The target is a glutathione S-transferase N-terminal domain-containing protein from Alphaproteobacteria.

Target sequence: MIDLHYSATPNGQKIAIMLEEIGEPYRVIPYDIFDGDQLTAEFGRINPNHKLPAIVDQDPAEGGDPITVFESGAILQYLAEKSRRFLPASGAARAATLSWLTWQVAGLGPMGGQASHFLRYAPAGQDYAIDRYTKEVKRLLTVLENGWRRVPMSRATIIRSPTWRSGRAALPHS

Starting minibinder sequence: MEEMLEAYREFKEAMAELGLSPTDQFFFAIILVDFGPFVSADEMRELMRKDKRSDSDDPDEAAAEFFRDLAELLRRRR

Structure prediction before any mutation:
């Protein structure tokens, strides 16, 4: 059983999608981040950064005490390793998947969040910030478009079994 | 959350029509969740319909065209 500490943001939604895809039993612990539900000392012991999502795995594959994971990228990697899906076990394919995962969590996600904030929530008169962040999001989309064409996803989709177990060509994590 | 998961399942079905494998459908969905704040449901449906009109038999080229069209849409939203 996975405890999913959740708010309805892109980062939280990714974890819900992942849990559904791998068929991992989970329960949702909802947070209202506009009410500051994540700022309590209790939640800080789960995630010292006081952000959603976070998980507590009550039934780790190796057994033993529950495992706490925070940061959406780390959670995705943890679940991929537990399920043996979506993340290649070794080699260039694993390196590529982790590169794109890191690109998403360090670039696309945060820059998209800033662009969204200045477009939707910030006071009027923020033209420089809006321009800066929307330009970066657009640049990241161009990187993704070019990378999708160059990443051997089409070759990976021809492979009928997950490459993760075989150690052969693997699907990049986008 | 249940509404989001239902949208995800509809999205998966649309991506399957483009010829994407289940793994690629998942990766594509993960990427697109980040664009939810910028794109309405109607705009997303239109982008998906345009990609179905692509002349490409290659699912990776169809996916790349979808991202190009999305980038163009975002470029025009100034």
């Amino acid at each position: 059983m996975i405890d999913l500490h959740y708010s309805a943001t892109p980062n939280g939604q990714k974890i819900a999608i992942m849990l559904e895809e791998i068929g991992e039993p989970y329960r949702v612990i909802p947070y209202d981040i506009f009410d500051g539900d994540q700022l309590t000392a209790e939640f800080g012991r789960i995630n010292p950064n006081h952000k959603l999502p976070a998980i507590v795995d009550q039934d780790p594959a190796e057994g033993g005490d529950p495992i706490t994971v925070f940061e959406s990228g780390a959670i995705l990697q943890y679940l991929a390793e537990k399920s043996r899906r979506f993340l290649p076990a070794s080699g260039a394919a694993r390196a590529a998947t982790l590169s794109w995962l890191t690109w998403q969590v360090a670039g696309l996600g945060p820059m998209g969040g800033q662009a969204s904030h200045f477009l939707r929530y910030a006071p009027a008169g923020q033209d420089y910030a809006i321009d800066r962040y929307t330009k970066e999001v657009k640049r990241l989309l161009t990187v993704l478009e070019n990378g999708w064409r160059r990443v051997p996803m089409s070759r990976a989709t021809i492979i009928r079994s997950p490459t993760w177990r075989s150690g052969r060509a693997a699907l990049p994590h986008s | 959350m249940e509404e989001m998961l239902e949208a995800y399942r509809e999205f998966k079905e649309a991506m399957a029509e483009l010829g994407l494998s289940p793994t690629d459908q998942f990766f594509f969905a993960i990427i697109l969740v980040d664009f939810g704040p910028f794109v309405s449901a109607d705009e997303m449906r239109e982008l998906m319909r345009k990609d179905k009109r692509s002349d490409s038999d290659d699912p990776d080229e169809a996916a790349a065209e979808f991202f190009r069209d999305l980038a163009e849409l975002l470029r025009r939203r100034r």

All structures and binding effects described here come from prediction, and none has been measured.

Problem: In the binder's second helix, Asp24 only grazes target Met153 and Leu171. What does replacing aspartate 24 to asparagine do?

Solution: Affinity is expected to stay about the same, so the starting design remains the running best. The binder shifts, and Asn24 finds no lasting partner. The charge here probably contributes little in this pose.

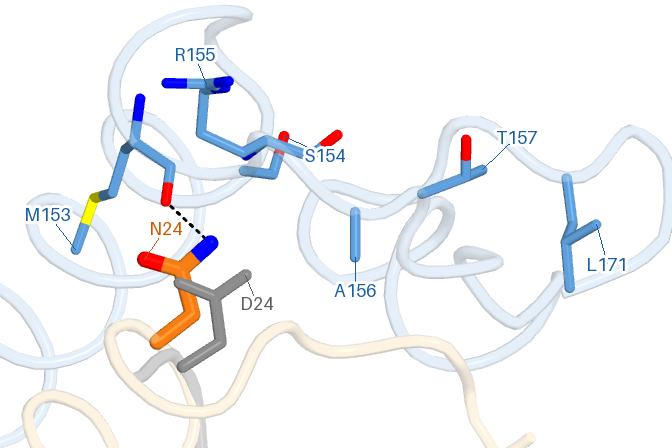
Aspartate 24 to asparagine near target Met153, Arg155 and Leu171, with the old side chain gray, the new one orange and target residues blue. The close-ups each come from a single predicted structure, whose polar contacts are dashed; a bond that most other predictions lack is treated as absent in the text.

Problem: Binder Phe27 rests against target Phe86, Leu171 and His173. How does the mutant phenylalanine 27 to arginine fare?

Solution: No real change in affinity is predicted, and it is set aside. Arg27 merely brushes target Phe86 and Thr97, while binder Leu20 reaches target Met153 in a shifted pose. The ring's original contacts seem dispensable.

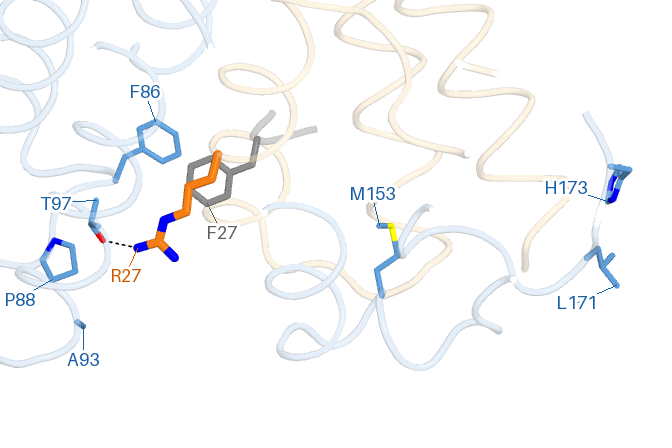
Phenylalanine 27 to arginine, with target Phe86, Thr97, Leu171 and His173.

Problem: Binder Arg9 hardly reaches target Glu20, while Phe27 lies on the patch around target Phe86. What follows from arginine 9 to lysine plus phenylalanine 27 to leucine?

Solution: The pair is expected to leave affinity much as it is, and the running best stands. Lys9 has no stable contact, and the binder moves so that Leu27 meets target Trp164, Arg165 and Arg168. One patch may simply substitute for another.

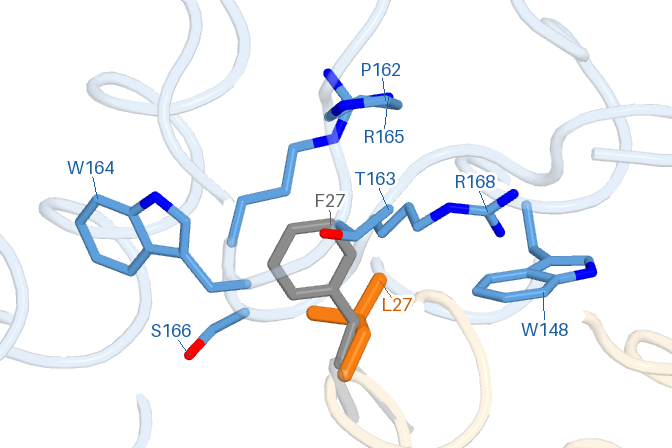
Phenylalanine 27 to leucine, with target Trp164, Arg165 and Arg168.

Problem: Binder Phe27 touches target Phe86, Leu171 and His173, and Ala71 touches target Leu141. What about phenylalanine 27 to tyrosine with alanine 71 to tyrosine?

Solution: Predicted affinity is again essentially unchanged, and neither is kept. The pose shifts and neither tyrosine settles on the target. The contacts do not explain why this costs so little.

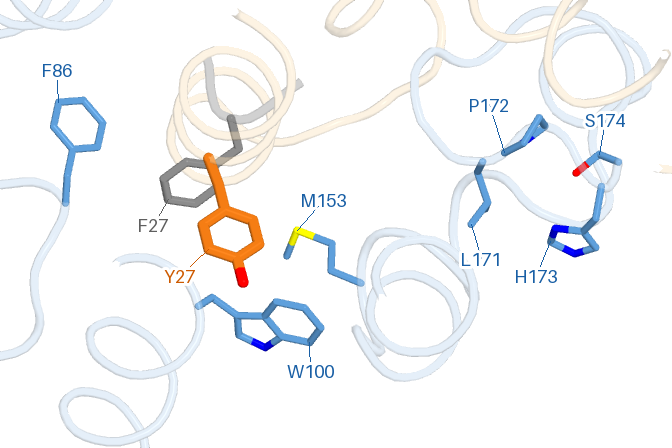
Phenylalanine 27 to tyrosine, with target Phe86, Leu171 and His173.

Problem: Binder Arg9 skims target Glu20. Binder Asp34 forms a salt bridge with target Lys14, hydrogen-bonds to Gln104 and touches Leu108. What comes of arginine 9 to tyrosine and aspartate 34 to glutamate?

Solution: This mutant is expected to enhance affinity and becomes the running best. Tyr9 hydrogen-bonds to target Glu20, and Glu34 keeps the aspartate's partners. A rigid ring may present a hydrogen-bond donor more steadily than flexible arginine, though neither replacement is tested alone.

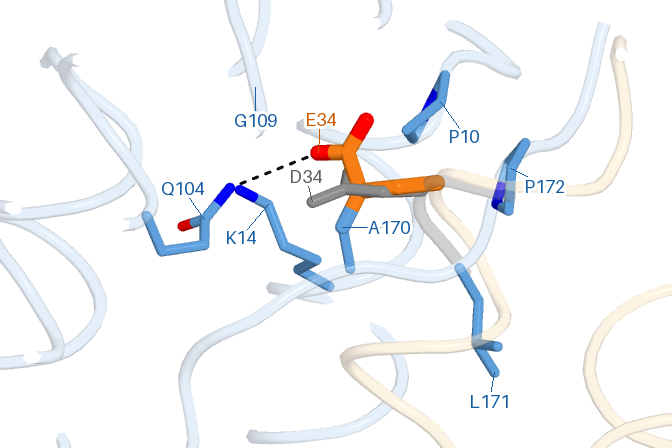
Aspartate 34 to glutamate, with target Pro10, Lys14 and Gln104.

Problem: Binder Phe28 leans on target Trp148, and Arg75, in the fourth helix, lies against target Lys138. How do phenylalanine 28 to valine and arginine 75 to aspartate perform?

Solution: Together they are expected to enhance affinity, and both carry forward. Val28 still reaches target Trp148, Asp75 forms a salt bridge with target Lys138, and the backbone of binder Pro37 hydrogen-bonds to target Arg120. Turning neighboring positive charges into an attracting pair plausibly helps.

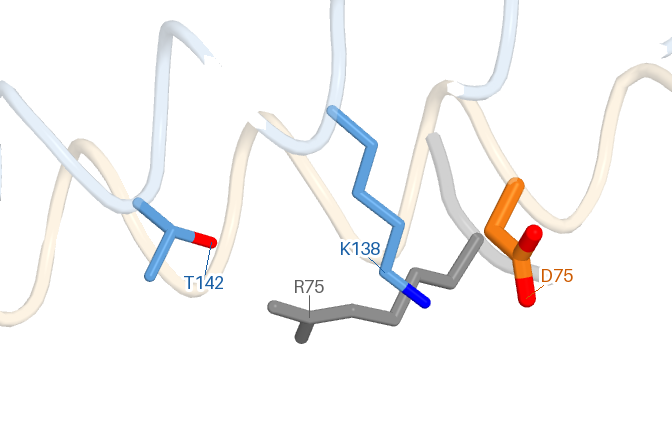
Arginine 75 to aspartate, with target Lys138 and Thr142.

Problem: Binder Thr23 touches target Phe86 and Thr157; Phe26 covers target Ile17, Met18, Glu21 and Phe86; and Glu34 meets target Lys14, Gln104 and Leu108. What is the effect of threonine 23 to alanine, phenylalanine 26 to leucine and glutamate 34 to aspartate?

Solution: Enhanced affinity is expected, giving a new running best. Ala23 retains target Phe86, Leu26 retains Met18 and Phe86, and Asp34 retains its polar partners. Binder Ile30 gains target Leu76 and Gln104, so smaller side chains may let the second helix sit more snugly.

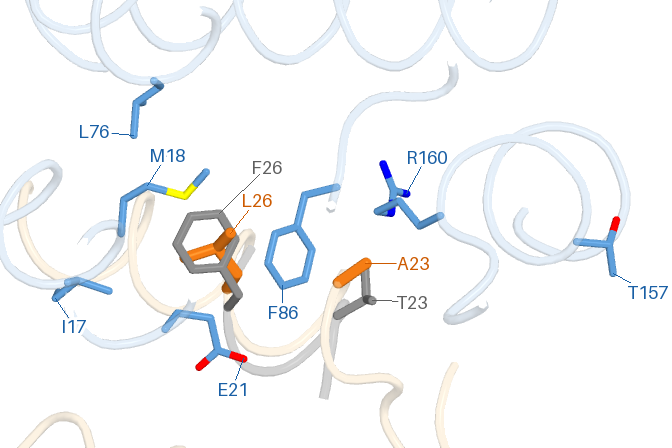
Phenylalanine 26 to leucine and threonine 23 to alanine, with target Ile17, Met18, Glu21 and Phe86.

Problem: In the first helix, binder Tyr8 lies on target Ile17 and hydrogen-bonds to Glu21, while Leu20, in a loop, touches target Trp148. What happens with tyrosine 8 to methionine and leucine 20 to methionine?

Solution: The mutant is expected to reduce affinity and is dropped. Met20 keeps target Trp148, but Met8 holds nothing steadily. Losing tyrosine's combination of ring and hydroxyl is the likelier cause.

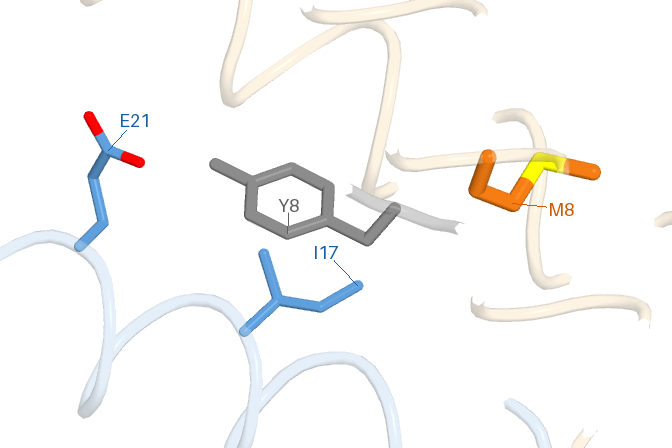
Tyrosine 8 to methionine, with target Ile17 and Glu21.

Problem: Binder Leu26 contacts target Met18 and Phe86, and Asp75 pairs with target Lys138. Where do leucine 26 to phenylalanine and aspartate 75 to tryptophan lead?

Solution: They are expected to reduce affinity, so the running best holds. Phe26 regains target Ile17 and Glu21, and Trp75 lies on Thr134 and Lys138 without a salt bridge. The binder shifts and loses contacts elsewhere, suggesting that the added bulk does not make up for the lost charge pair.

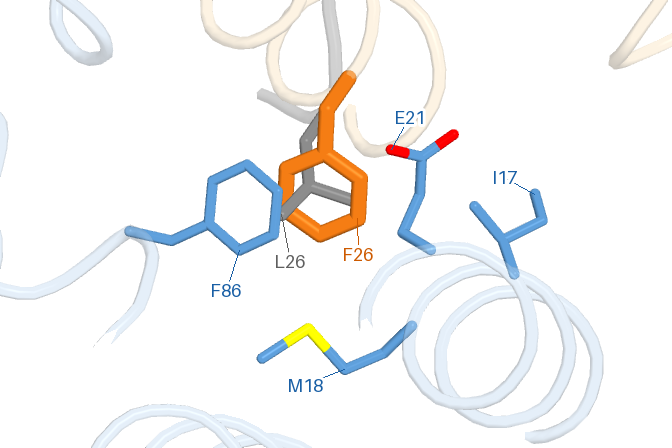
Leucine 26 to phenylalanine, with target Ile17, Met18, Glu21 and Phe86.

Problem: Binder Met4 touches target Gln13 and Ile17, Leu20 touches target Trp148, and Phe38 spans target Ala115, Ser116 and Leu119. How does a mutant with methionine 4 to alanine, leucine 20 to valine and phenylalanine 38 to leucine compare?

Solution: Reduced affinity is expected, and none is kept. Ala4 reaches only target Gln13, Leu38 only target Ser116, and Val20 loses its hold. Each smaller side chain covers less nonpolar surface, so any could contribute.

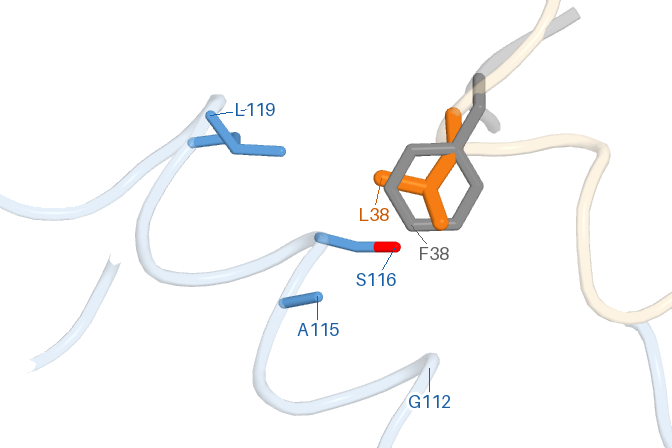
Phenylalanine 38 to leucine, with target Gly112, Ala115, Ser116 and Leu119.

Problem: Binder Met4 meets target Gln13 and Ile17, and Tyr9 bonds to target Glu20. Binder Asp60 touches target Trp148 and Val151 and pairs with Arg155. What results from methionine 4 to isoleucine, tyrosine 9 to lysine and aspartate 60 to isoleucine?

Solution: This combination is expected to reduce affinity and is discarded. Ile4 loses target Ile17, and Lys9 fails to engage target Glu20 despite its opposite charge. Ile60 sits against target Trp148, Pro152 and Arg155, with a backbone hydrogen bond to Trp148, but cannot form a salt bridge. The lost side-chain bonds may outweigh the new packing.

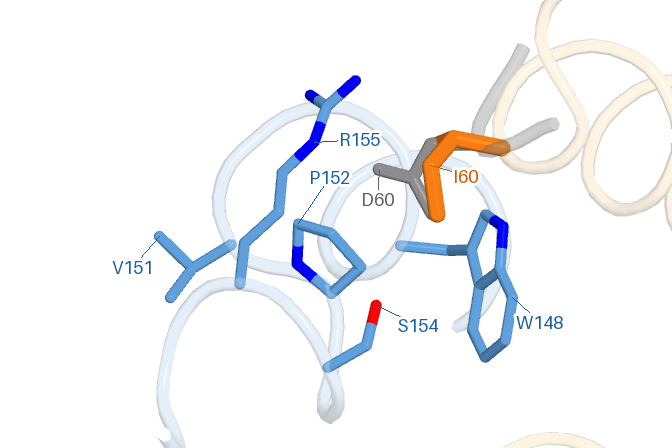
Aspartate 60 to isoleucine, with target Trp148, Pro152 and Arg155.

Problem: Binder Met4 lies on target Gln13 and Ile17, whereas Ser21, in a loop, has no regular partner. What do methionine 4 to tyrosine and serine 21 to tryptophan do?

Solution: They are expected to reduce affinity sharply and are rejected. The complex cannot be modelled reliably, so the new contacts are unknown. Either large ring might crowd the interface or disturb the binder's fold.

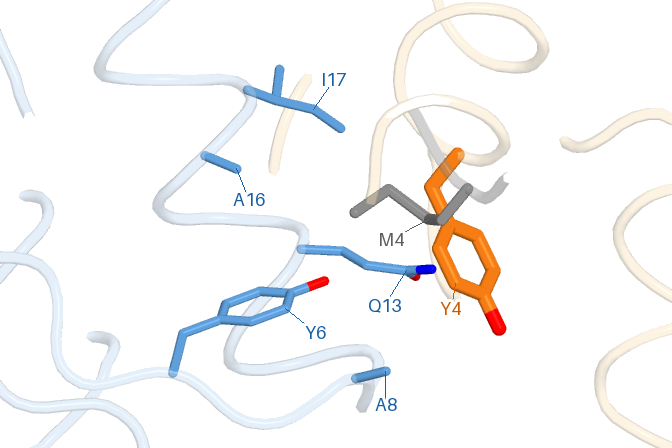
Methionine 4 to tyrosine, with target Gln13, Ala16 and Ile17.

Problem: Binder Val33 touches target Pro10, Gln13 and Lys14; Asp34 bonds to target Lys14 and Gln104; and Asp60 meets target Trp148, Val151 and Arg155. What about valine 33 to leucine, aspartate 34 to histidine and aspartate 60 to tryptophan?

Solution: Affinity is expected to fall, leaving the running best in place. Leu33 adds target Ile17, and His34 hydrogen-bonds to target Lys14 and Gln104, but Trp60 only brushes target Trp148. Both aspartates' salt bridges disappear, which probably matters.

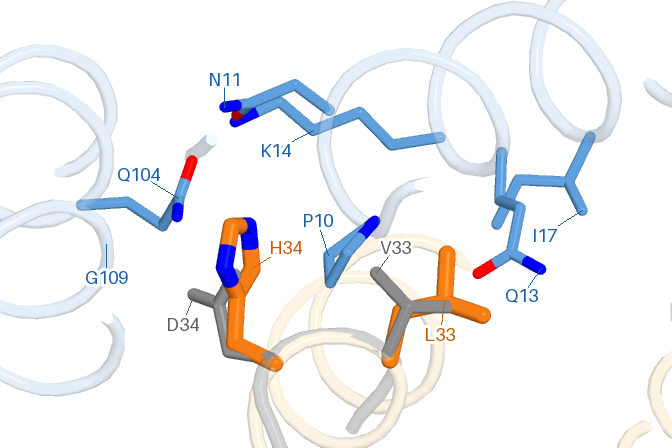
Aspartate 34 to histidine and valine 33 to leucine, with target Pro10, Lys14, Ile17 and Gln104.

Problem: Binder Asp24 now touches target Trp148 and pairs with Arg155, while Glu61 pairs with target Arg149. How do aspartate 24 to leucine and glutamate 61 to tyrosine fare?

Solution: A large reduction in affinity is expected, and neither carries forward. In a shifted pose, Leu24 merely rests on target Arg155 and Tyr61 finds no partner. This arginine-rich surface seems to favor acids, although the earlier Asn24, tolerated before that salt bridge appeared, cautions against blaming position 24 alone.

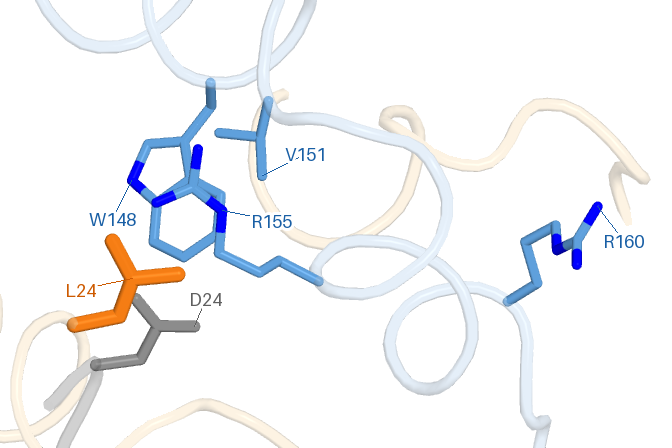
Aspartate 24 to leucine, with target Trp148, Arg155 and Arg160.

Problem: Binder Asp34 bonds to target Lys14 and Gln104, Glu65 grazes target Arg149, and Asp75 pairs with target Lys138. What follows from aspartate 34 to glutamine, glutamate 65 to threonine and aspartate 75 to isoleucine?

Solution: The mutant is expected to reduce affinity and is not kept. The binder moves, Gln34 lies against target Pro10 and Gly109, Thr65 makes no lasting contact, and Ile75 only touches target Lys138. Leaving both target lysines without these acidic partners is a likely cost.

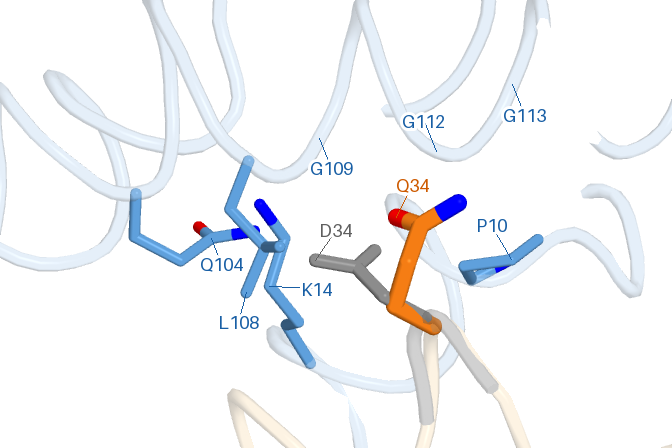
Aspartate 34 to glutamine, with target Pro10, Lys14, Gln104 and Gly109.

Problem: At the binder's C-terminus, Arg78 forms a salt bridge with target Asp131 and touches Thr134. What does arginine 78 to tyrosine do?

Solution: On its own, this replacement is expected to enhance affinity, and it joins the running best. Tyr78 settles on target Leu119, which binder Phe38 also contacts. Extending that nonpolar cluster may be worth more than a salt bridge at a flexible chain end.

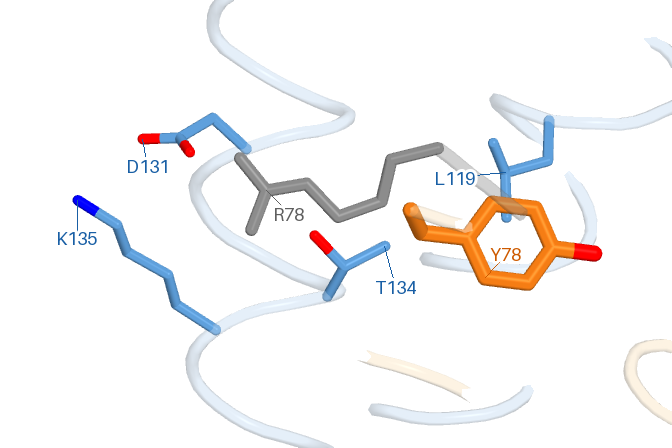
Arginine 78 to tyrosine, with target Leu119, Asp131 and Thr134.

Problem: Binder Glu65 now pairs with target Arg149, and Leu70 rests on target Leu141. What comes of glutamate 65 to lysine and leucine 70 to glutamine?

Solution: They are expected to reduce affinity greatly, so both are dropped. The pose shifts, Lys65 has no partner, and Gln70 scarcely reaches target Leu141. A positive charge near arginine and a polar amide beside leucine both look poorly matched.

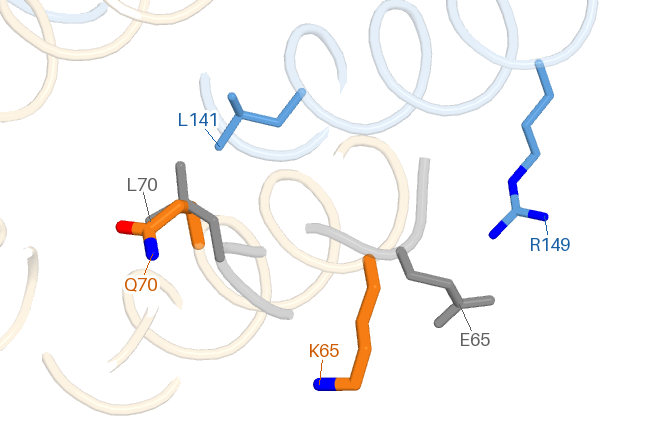
Leucine 70 to glutamine and glutamate 65 to lysine, with target Leu141 and Arg149.

Problem: Binder Phe27 now nestles among target Trp100, Leu144 and Trp148, and Tyr78 lies on target Leu119. How does phenylalanine 27 to tyrosine with tyrosine 78 to arginine compare?

Solution: Reduced affinity is expected, and the running best stays. Tyr27 trades its nonpolar neighbors for a hydrogen bond to the backbone of target Phe86, while Arg78 returns to target Asp131 and Thr134. Undoing the gain at 78 could suffice to explain this, particularly as Tyr27 is tolerated in an earlier mutant.

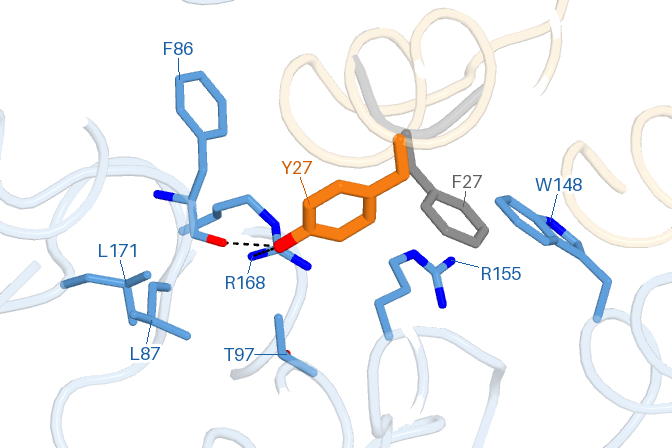
Phenylalanine 27 to tyrosine, with target Phe86, Thr97 and Trp148.

The overall best design carries Tyr9, Ala23, Leu26, Val28, Asp75 and Tyr78, with Asp34 restored. It is expected to enhance affinity greatly over the start, and its interface is modelled with confidence.

Final sequence: MEEMLEAYYEFKEAMAELGLSPADQLFVAIILVDFGPFVSADEMRELMRKDKRSDSDDPDEAAAEFFRDLAELLDRRY

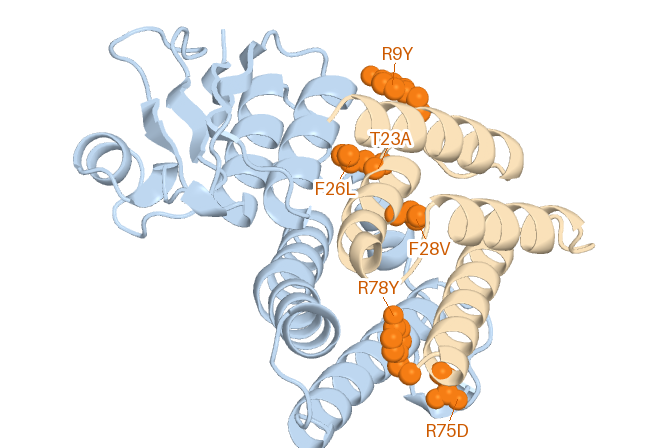
The final complex, with the target pale blue, the binder pale orange and side chains that differ from the start as orange spheres.

The predictions favor a nonpolar center edged with polar partners, though most of the evidence comes from combined replacements. In the binder's first helix, they favor Met4 against target Gln13 and Ile17, and tyrosines at 8 and 9 hydrogen-bonding to target Glu21 and Glu20. In the second, compact Ala23 and Leu26 suit target Phe86, while Ile30, Ile31 and Phe35, never varied, cover target Leu76, Leu108 and Leu141. Binder Phe38 and Tyr78 provide rings for target Leu119, and Leu20 and Leu70 provide nonpolar cover for target Trp148 and Leu141. Position 27 is permissive, at least in the starting design.

Acids are favored at binder position 34, beside target Lys14 and Gln104, at 75, opposite target Lys138, and at 24, 60, 61 and 65, along the arginine-rich surface around target Trp148. The predictions argue against removing these acids in combination, placing a positive charge near target Arg149, trimming the nonpolar anchors, or adding large rings at binder positions 4 and 21 together.